# Minibinder recognition of PTS galactitol transporter subunit IIB

The target was subunit IIB of the PTS galactitol transporter from a Candidatus Bathyarchaeota archaeon.

Target sequence: MRKNILVACGTAIATATIVAGKLKEFLKNHNIDANVIQCRFTEIDYYVKTLGRVDLIVTTAGFPERRDIPIVNGVPFISGIGREALEKKILEILKSH

Its site included the Gly10–Ala12 loop and the helix that followed, bearing Ile13, Ala14, Thr15, Ile18 and Lys22. Alongside lay the Thr60–Phe63 loop, the strand residue Asn73, and a largely nonpolar stretch presenting Val75, Ile78, Ser79, Ile81 and Gly82. The binder was a 63-residue miniprotein that met this surface with three helices.

Starting binder sequence: SRKEEIARALLREFVAENEDEYLRRGGRISDDDEELLNVYAQVIPEETFHNFLLRVYEVLKNV

Backbone model:
Amino acid sequence: MRKNILVACGTAIATATIVAGKLKEFLKNHNIDANVIQCRFTEIDYYVKTLGRVDLIVTTAGFPERRDIPIVNGVPFISGIGREALEKKILEILKSH
Amino acid sequence: SRKEEIARALLREFVAENEDEYLRRGGRISDDDEELLNVYAQVIPEETFHNFLLRVYEVLKNV
Repeated sequence: MRKNILVACGTAIATATIVAGKLKEFLKNHNIDANVIQCRFTEIDYYVKTLGRVDLIVTTAGFPERRDIPIVNGVPFISGIGREALEKKILEILKSH
Repeated sequence: SRKEEIARALLREFVAENEDEYLRRGGRISDDDEELLNVYAQVIPEETFHNFLLRVYEVLKNV
């Protein structure tokens, strides 16, 4: 089943673009069929409504509070610090749903 | 790894430069770099943290 993933930021588009690229590479390497959409925090509700389902939100800044969709910090895709733990958590979230 | 060692050094430099503002904004002290990065992302102004991440990306690209 194809997953819908948002990579979200406030105004820091360049770092979100880097994270989105590394996330796409990671997902491809694990044979996960996903729609990766880069957006701003203010656009999250629009995409939830228009896509009908968002399976994961990856952020590069402060976390919006949500109970309906898992949120992870994508910074380790850039820094490498905690990247293995992040990747494992993403796989757990996407495989369990 | 060499990239991770460099990233941690850059993080500690960034923390040293920004700790006063971070604490004023409600940041907490941590010896865990993963936690520290996570809380810095939430507490420090987005532009400041964004510039740090771009610096890390550019430095690591050449390692």

All structures and binding effects described here were estimated by computation and would have to be confirmed by experiment. Each trial was made from, and compared with, the best design up to that point, called the parent sequence.

1. When p.Ala41Leu/p.His50Trp was introduced into the binder, predicted binding weakened greatly. Binder Ala41, in helix 2, had shared a backbone hydrogen bond with target Gly62. Binder His50, in helix 3, had rested against target Ala12, Ala14 and Thr15, hydrogen-bonding to the threonine. The variant could not be placed reliably on the target. Crowding by either larger side chain was a plausible cause.

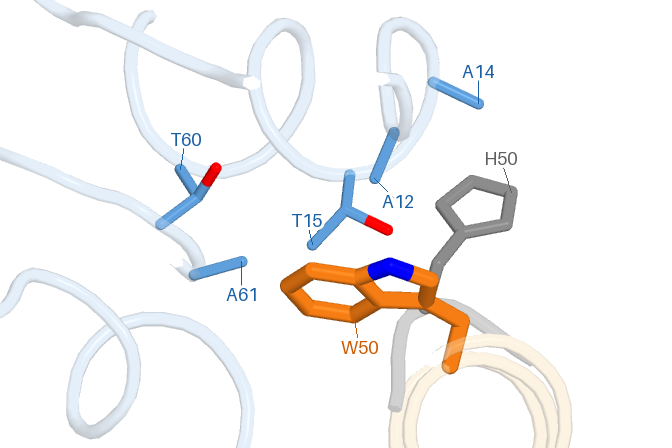
The p.His50Trp mutation near target Ala12, Ala14 and Thr15, with the old side chain gray, the new one orange and target residues blue. These views use one predicted model apiece and draw its polar contacts as dashes; the description keeps to bonds found in a majority of the models.

2. The p.His50Glu mutation made predicted binding stronger. The glutamate kept contact with target Ala12 and Thr15 and formed hydrogen bonds to the backbone of Ile13, Ala14 and Thr15, while binder Leu54 gained contact with target Ala14. The first turn of a helix exposes backbone NH groups and carries a partial positive charge, which probably suited a carboxylate better than an imidazole. This variant became the parent sequence.

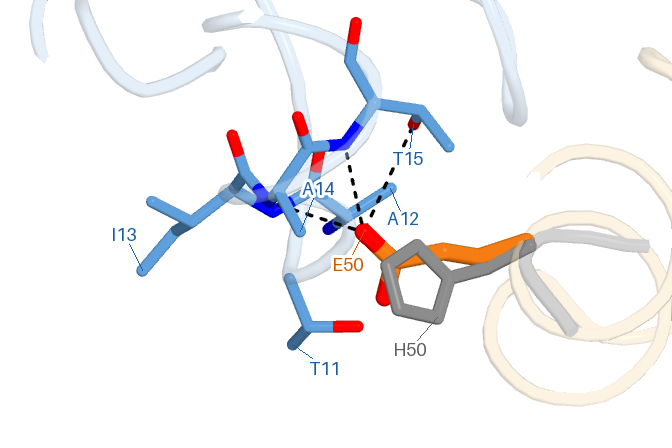
The p.His50Glu mutation with target residues Thr11 through Thr15.

3. Once it carried p.Leu53Arg, the binder was predicted to hold the target far more loosely. Leu53, in binder helix 3, had nestled among target Thr15, Thr60, Val75 and Ile78, and no dependable arrangement of the complex emerged with arginine. A long, charged side chain presumably could neither fit nor stay hydrated in this mostly nonpolar setting.

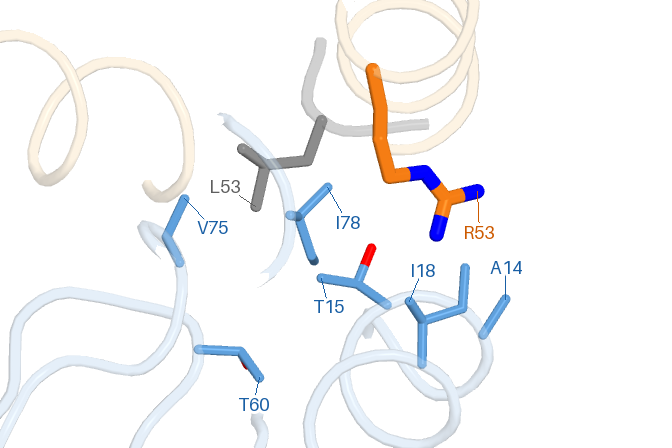
The p.Leu53Arg mutation among target Thr15, Thr60, Val75 and Ile78.

4. Swapped into the parent sequence, p.Arg8Lys/p.Glu46Asp severely impaired modelled binding. Binder Glu46, in helix 3, had hydrogen-bonded to the backbone of target Gly10, Thr11 and Ala12 and lain against Ala61. Aspartate, shorter by a methylene group, only grazed Thr11. In helix 1, binder Lys8 touched target Ile81 as arginine had. The lost loop bonds offered an explanation, but the trial did not separate the mutations.

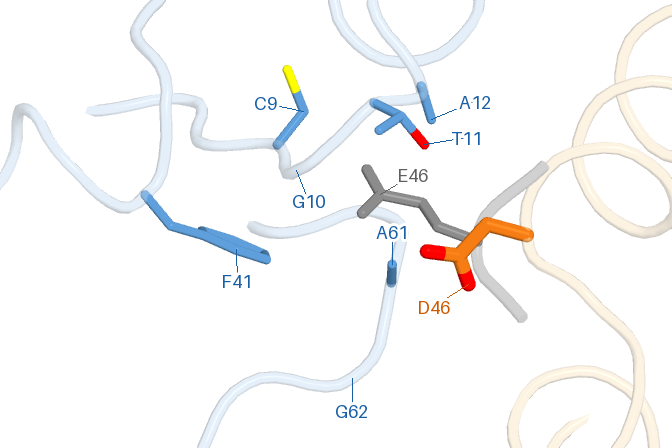
The p.Glu46Asp mutation beside target Gly10, Thr11, Ala12 and Ala61.

5. The interaction made by the p.Asn38Gln variant roughly kept the computed strength of the parent sequence. Binder Asn38, in helix 2, had hydrogen-bonded to target Asn73, whereas the longer amide simply leaned against it. That bond apparently added little over the contact that replaced it. Asn38 was retained.

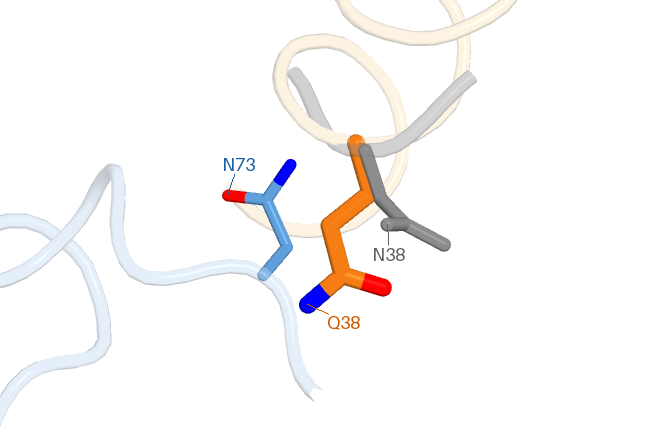
The p.Asn38Gln mutation next to target Asn73.

6. With p.Val56Tyr, the modelled association deteriorated sharply. Binder Val56, in helix 3, had only skimmed target Ile78 and Ser79. Tyrosine made fuller contact with Ser79, but binder Glu34 lost touch with target Ile81. The bulky ring may have gained its contact by displacing the neighboring interface.

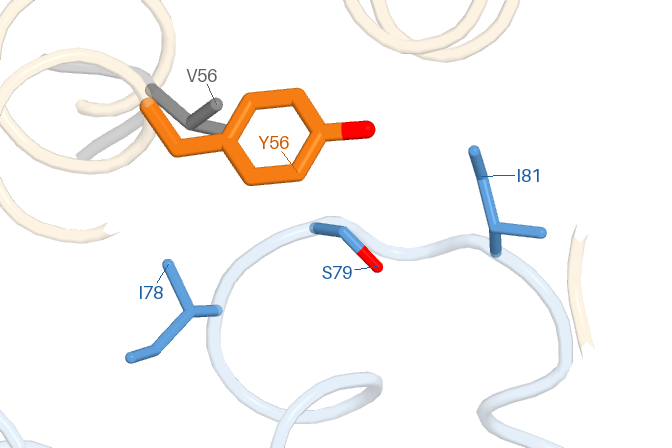
The p.Val56Tyr mutation with target Ile78, Ser79 and Ile81.

7. When p.Gln42Met was introduced, expected binding stayed about the same. In binder helix 2, glutamine and methionine both lay against target Phe63, suggesting that a flexible chain of this length sufficed whether or not its tip was polar. The parent sequence kept Gln42.

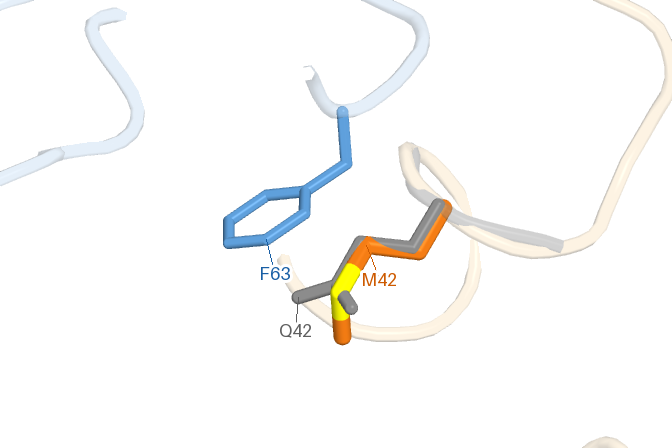
The p.Gln42Met mutation beside target Phe63.

8. The p.Leu37Asn/p.Glu46Met pair made predicted binding much weaker, and the complex could not be modelled with confidence. Binder Leu37, in helix 2, had covered target Val75 and Ile81, a hydrophobic surface ill suited to asparagine. Methionine lacked the carboxylate through which binder Glu46 had engaged the target's Gly10–Ala12 backbone. Either mismatch could have been responsible.

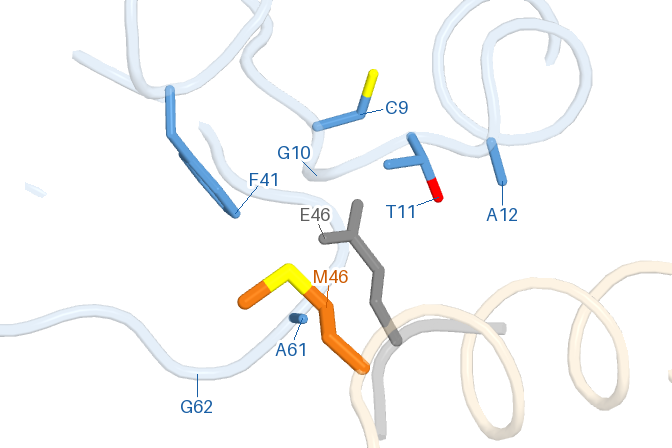
The p.Glu46Met mutation near target Gly10, Thr11, Ala12 and Ala61.

9. Once p.Arg8Lys alone was in place, the binder was computed to bind far more loosely. Lysine still met target Ile81, now joined by binder Glu4. In helix 2, however, binder Asn38 and Ala41 lost their hydrogen bonds to target Asn73 and Gly62, and binder Gln42 parted from target Phe63. Arginine may have helped to orient the helices, although its own target contact did not reveal how. The decline in trial 4 therefore could not be assigned to Asp46 alone.

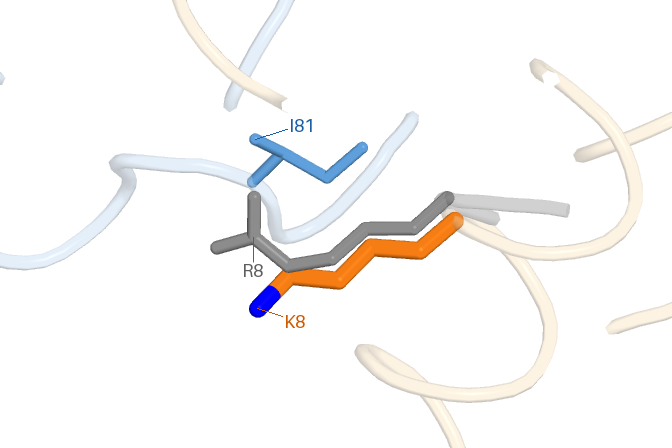
The p.Arg8Lys mutation next to target Ile81.

10. Swapped into the parent sequence, p.Ala7Met/p.Ala41Ser boosted predicted binding. Binder Met7, in helix 1, reached target Ser79 as well as Ile81. Binder Ser41 preserved the backbone bond to target Gly62 and added a hydrogen bond to Asn73. Elsewhere, binder Val56 settled against target Ile78, while binder Glu34 and Leu60 drew away from target Ile81 and Ser79, respectively. The longer nonpolar chain, the small hydroxyl or both may have helped. This variant became the parent sequence.

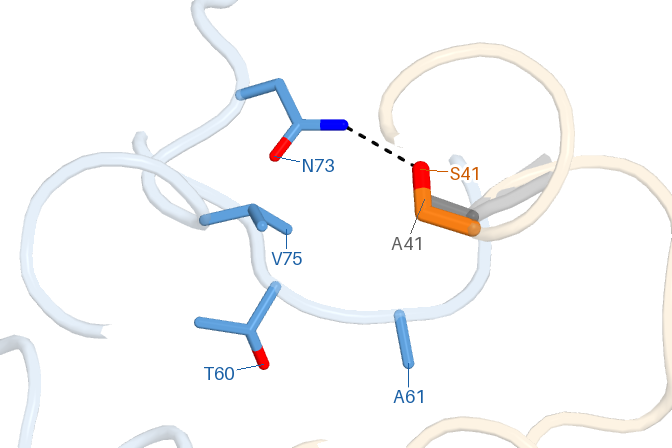
The p.Ala41Ser mutation with target Thr60, Ala61, Asn73 and Val75.

11. The interaction made by the p.Glu46Lys/p.Glu50Asp variant lost much of the parent sequence's predicted strength. Binder Lys46 touched target Gly10, Phe41, Ala61 and Gly62 but made none of the glutamate's loop hydrogen bonds. Binder Asp50 bonded to target Thr15 without the former bonds to the Ile13–Thr15 backbone, and binder Tyr57 lost contact with target Lys22. A cluster of backbone NH groups would probably disfavor both a positive charge and an acid with too little reach.

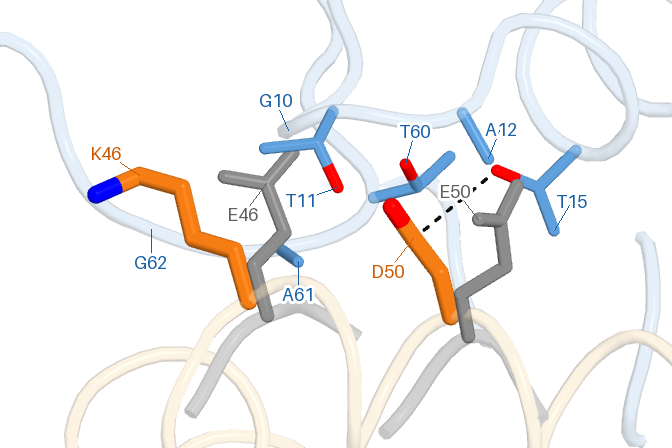
The p.Glu46Lys/p.Glu50Asp mutations near target Gly10, Thr11, Ala12, Thr15 and Ala61.

12. With p.Glu46Asp/p.Leu60Ile, the computed association worsened markedly. Binder Asp46 retained contact with target Ala61 but lost the Gly10–Ala12 loop. Binder residue 60, in helix 3, only brushed target Ile78 and Ser79 both before and after. Binder Val56 and Tyr57 also separated from target Ile78 and Lys22. The shortened acid was the more visible defect, though an effect of isoleucine could not be excluded.

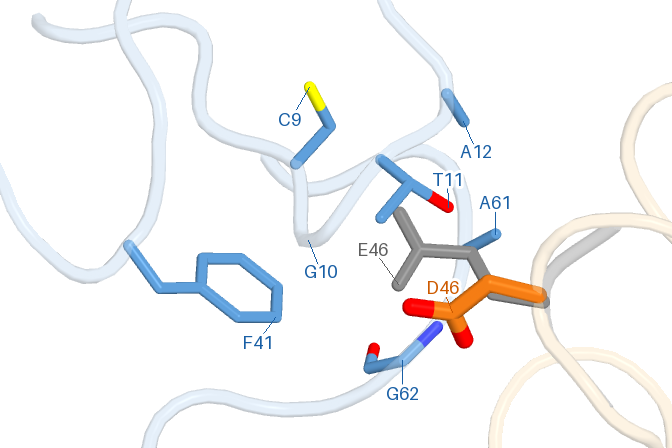
The p.Glu46Asp mutation with target Cys9 through Ala12, Ala61 and Gly62.

13. When p.Asp33Leu/p.Glu50Val was introduced, predicted binding fell steeply. Binder Asp33, in helix 2, had touched target Ile81, but leucine found no lasting partner. Binder Val50 kept only target Ala12, its side chain being unable to accept hydrogen bonds. Binder Glu34 left target Gly82, and the bonds from binder Asn38 and Ser41 to target Asn73 and Gly62, respectively, disappeared. Added hydrophobicity seemed a poor exchange for these interactions, although neither mutation's share was established.

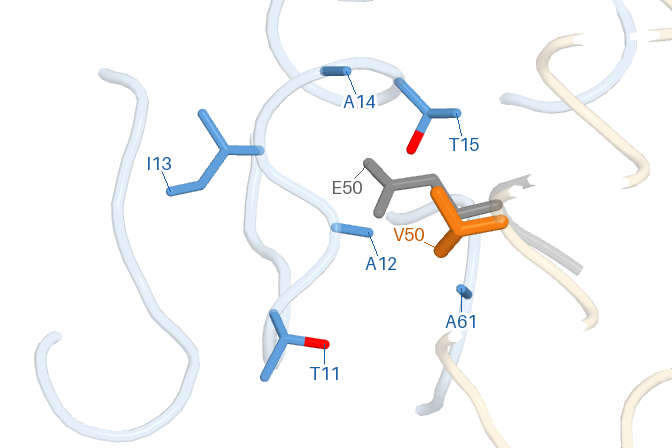
The p.Glu50Val mutation beside target Thr11 through Thr15.

14. The p.Leu60Phe mutation made modelled binding weaker. Binder Leu60 had lain just within reach of target Ile78 and Ser79, and the larger phenylalanine made no persistent contact. So small a change in contacts did not clearly explain the decline.

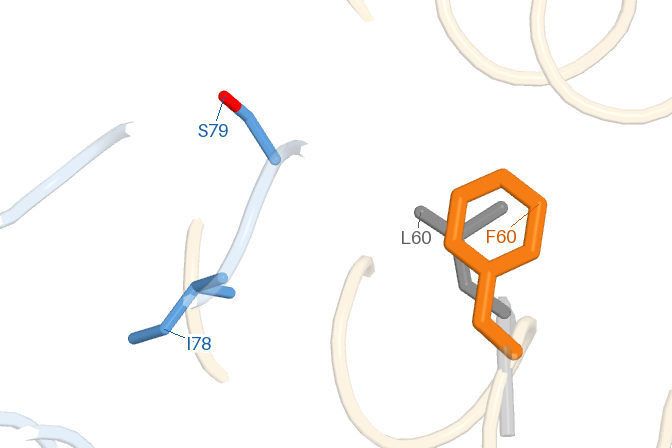
The p.Leu60Phe mutation with target Ile78 and Ser79.

15. Once it carried p.Leu37Gln/p.Gln42Met, the binder was expected to bind much more loosely. Binder Leu37 had rested on target Ile81, whereas glutamine merely grazed Val75. Binder Met42 still met target Phe63. Binder Lys3 and Glu4 gained contact with target Ile81, and binder Glu50 added a bond to target Thr15, but binder Met7, Glu34 and Ser41 lost their respective links to target Ser79, Gly82 and Asn73. Because Met42 had been neutral in an earlier parent sequence, the polar replacement of Leu37 was the likelier cause.

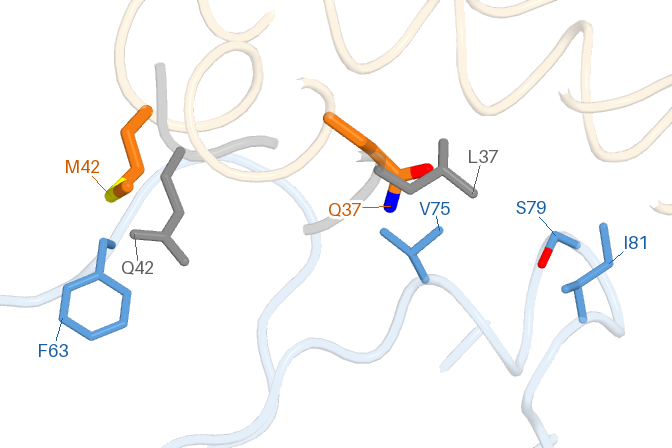
The p.Leu37Gln/p.Gln42Met mutations with target Phe63, Val75, Ser79 and Ile81.

16. Swapped into the parent sequence, p.Asn38Phe impaired predicted binding. The ring kept contact with target Asn73 but gave up the hydrogen bond. Glutamine had lost that bond at no evident cost, so the penalty more plausibly came from setting a bulky, nonpolar ring against a polar residue.

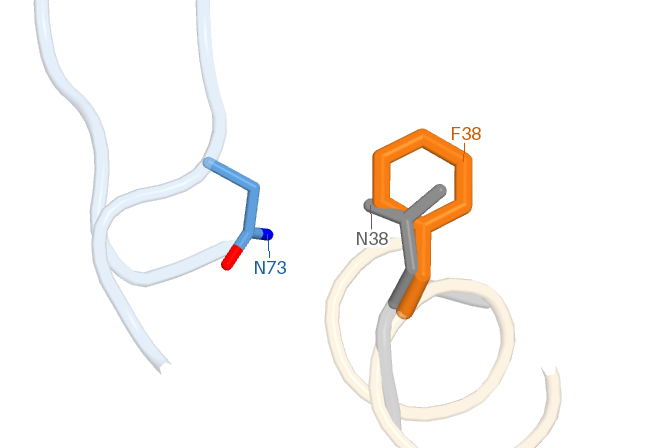
The p.Asn38Phe mutation next to target Asn73.

17. The interaction made by the p.Met7Ile/p.Glu46Thr variant lost a great deal of computed strength against the parent sequence. Binder Ile7 preserved the contacts with target Ser79 and Ile81, but binder Thr46 scarcely reached target Gly10, Phe41 and Ala61. Binder Glu50 traded its backbone bonds to target Ile13 and Ala14 for bonds to Gly10 and Thr11. Binder Ser41 gained contact with target Ala61, and binder Gln42 left target Phe63. The shift suggested that a lone glutamate could not satisfy both the loop and the start of the helix.

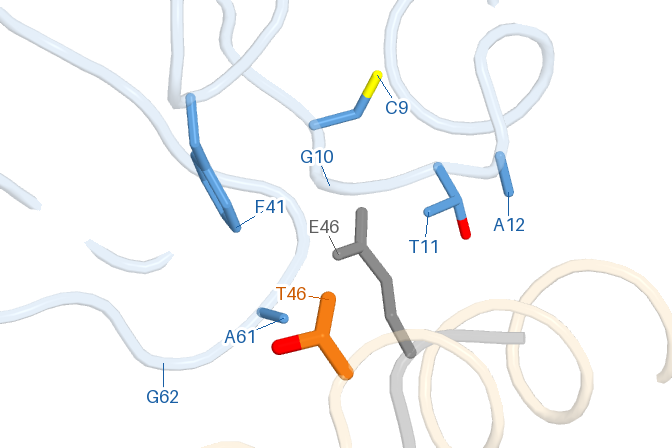
The p.Glu46Thr mutation near target Gly10, Thr11, Phe41 and Ala61.

18. With p.Tyr57Phe, the predicted association seemed to hold. In binder helix 3, either ring lay against target Ile18 and Lys22, implying that the hydroxyl contributed little. Tyr57 was retained.

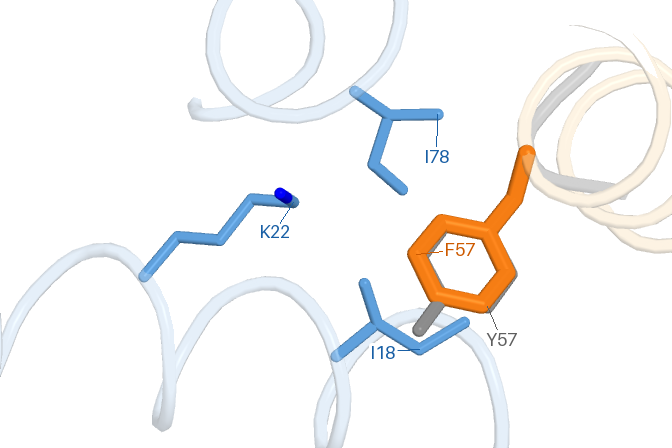
The p.Tyr57Phe mutation with target Ile18, Lys22 and Ile78.

The best design overall was that of trial 10, which carried p.Ala7Met/p.Ala41Ser/p.His50Glu relative to the start. It was predicted to bind far better than the starting design, and its interface was modelled with confidence.

Final binder sequence: SRKEEIMRALLREFVAENEDEYLRRGGRISDDDEELLNVYSQVIPEETFENFLLRVYEVLKNV

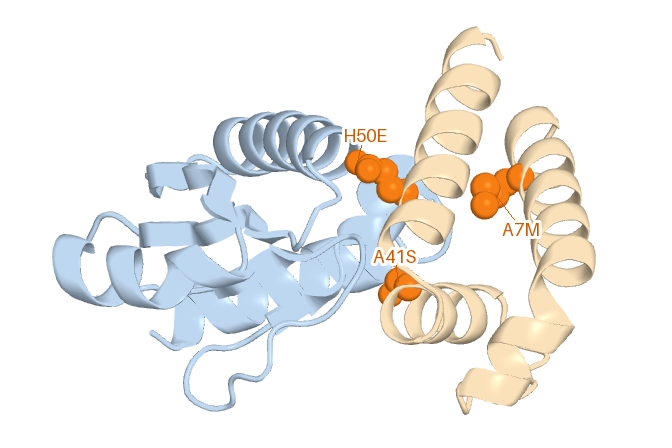
The whole final complex, with the target pale blue, the binder pale orange and the side chains of binder Met7, Ser41 and Glu50 as orange spheres.

The predictions favored glutamates at binder positions 46 and 50, long enough to accept hydrogen bonds along the target backbone from Gly10 to Thr15. The benefit of Glu50 was isolated. Glu46 was only ever replaced alongside another mutation, but every variant with a shorter, neutral or positive residue there fared far worse.

Around these acids, the favored binder had Leu37 and Leu53 on the target's nonpolar surface at Val75, Ile78 and Ile81, and an aromatic ring at position 57 against target Ile18 and Lys22. Met7 and the small, hydrogen-bonding Ser41 were favored as a pair. Binder position 38 accepted either amide, and position 42 accepted glutamine or methionine. The predictions disfavored polar or charged replacements for Leu37 and Leu53, aromatic bulk at positions 38, 56 and 60, and even the conservative exchange of Arg8 for lysine.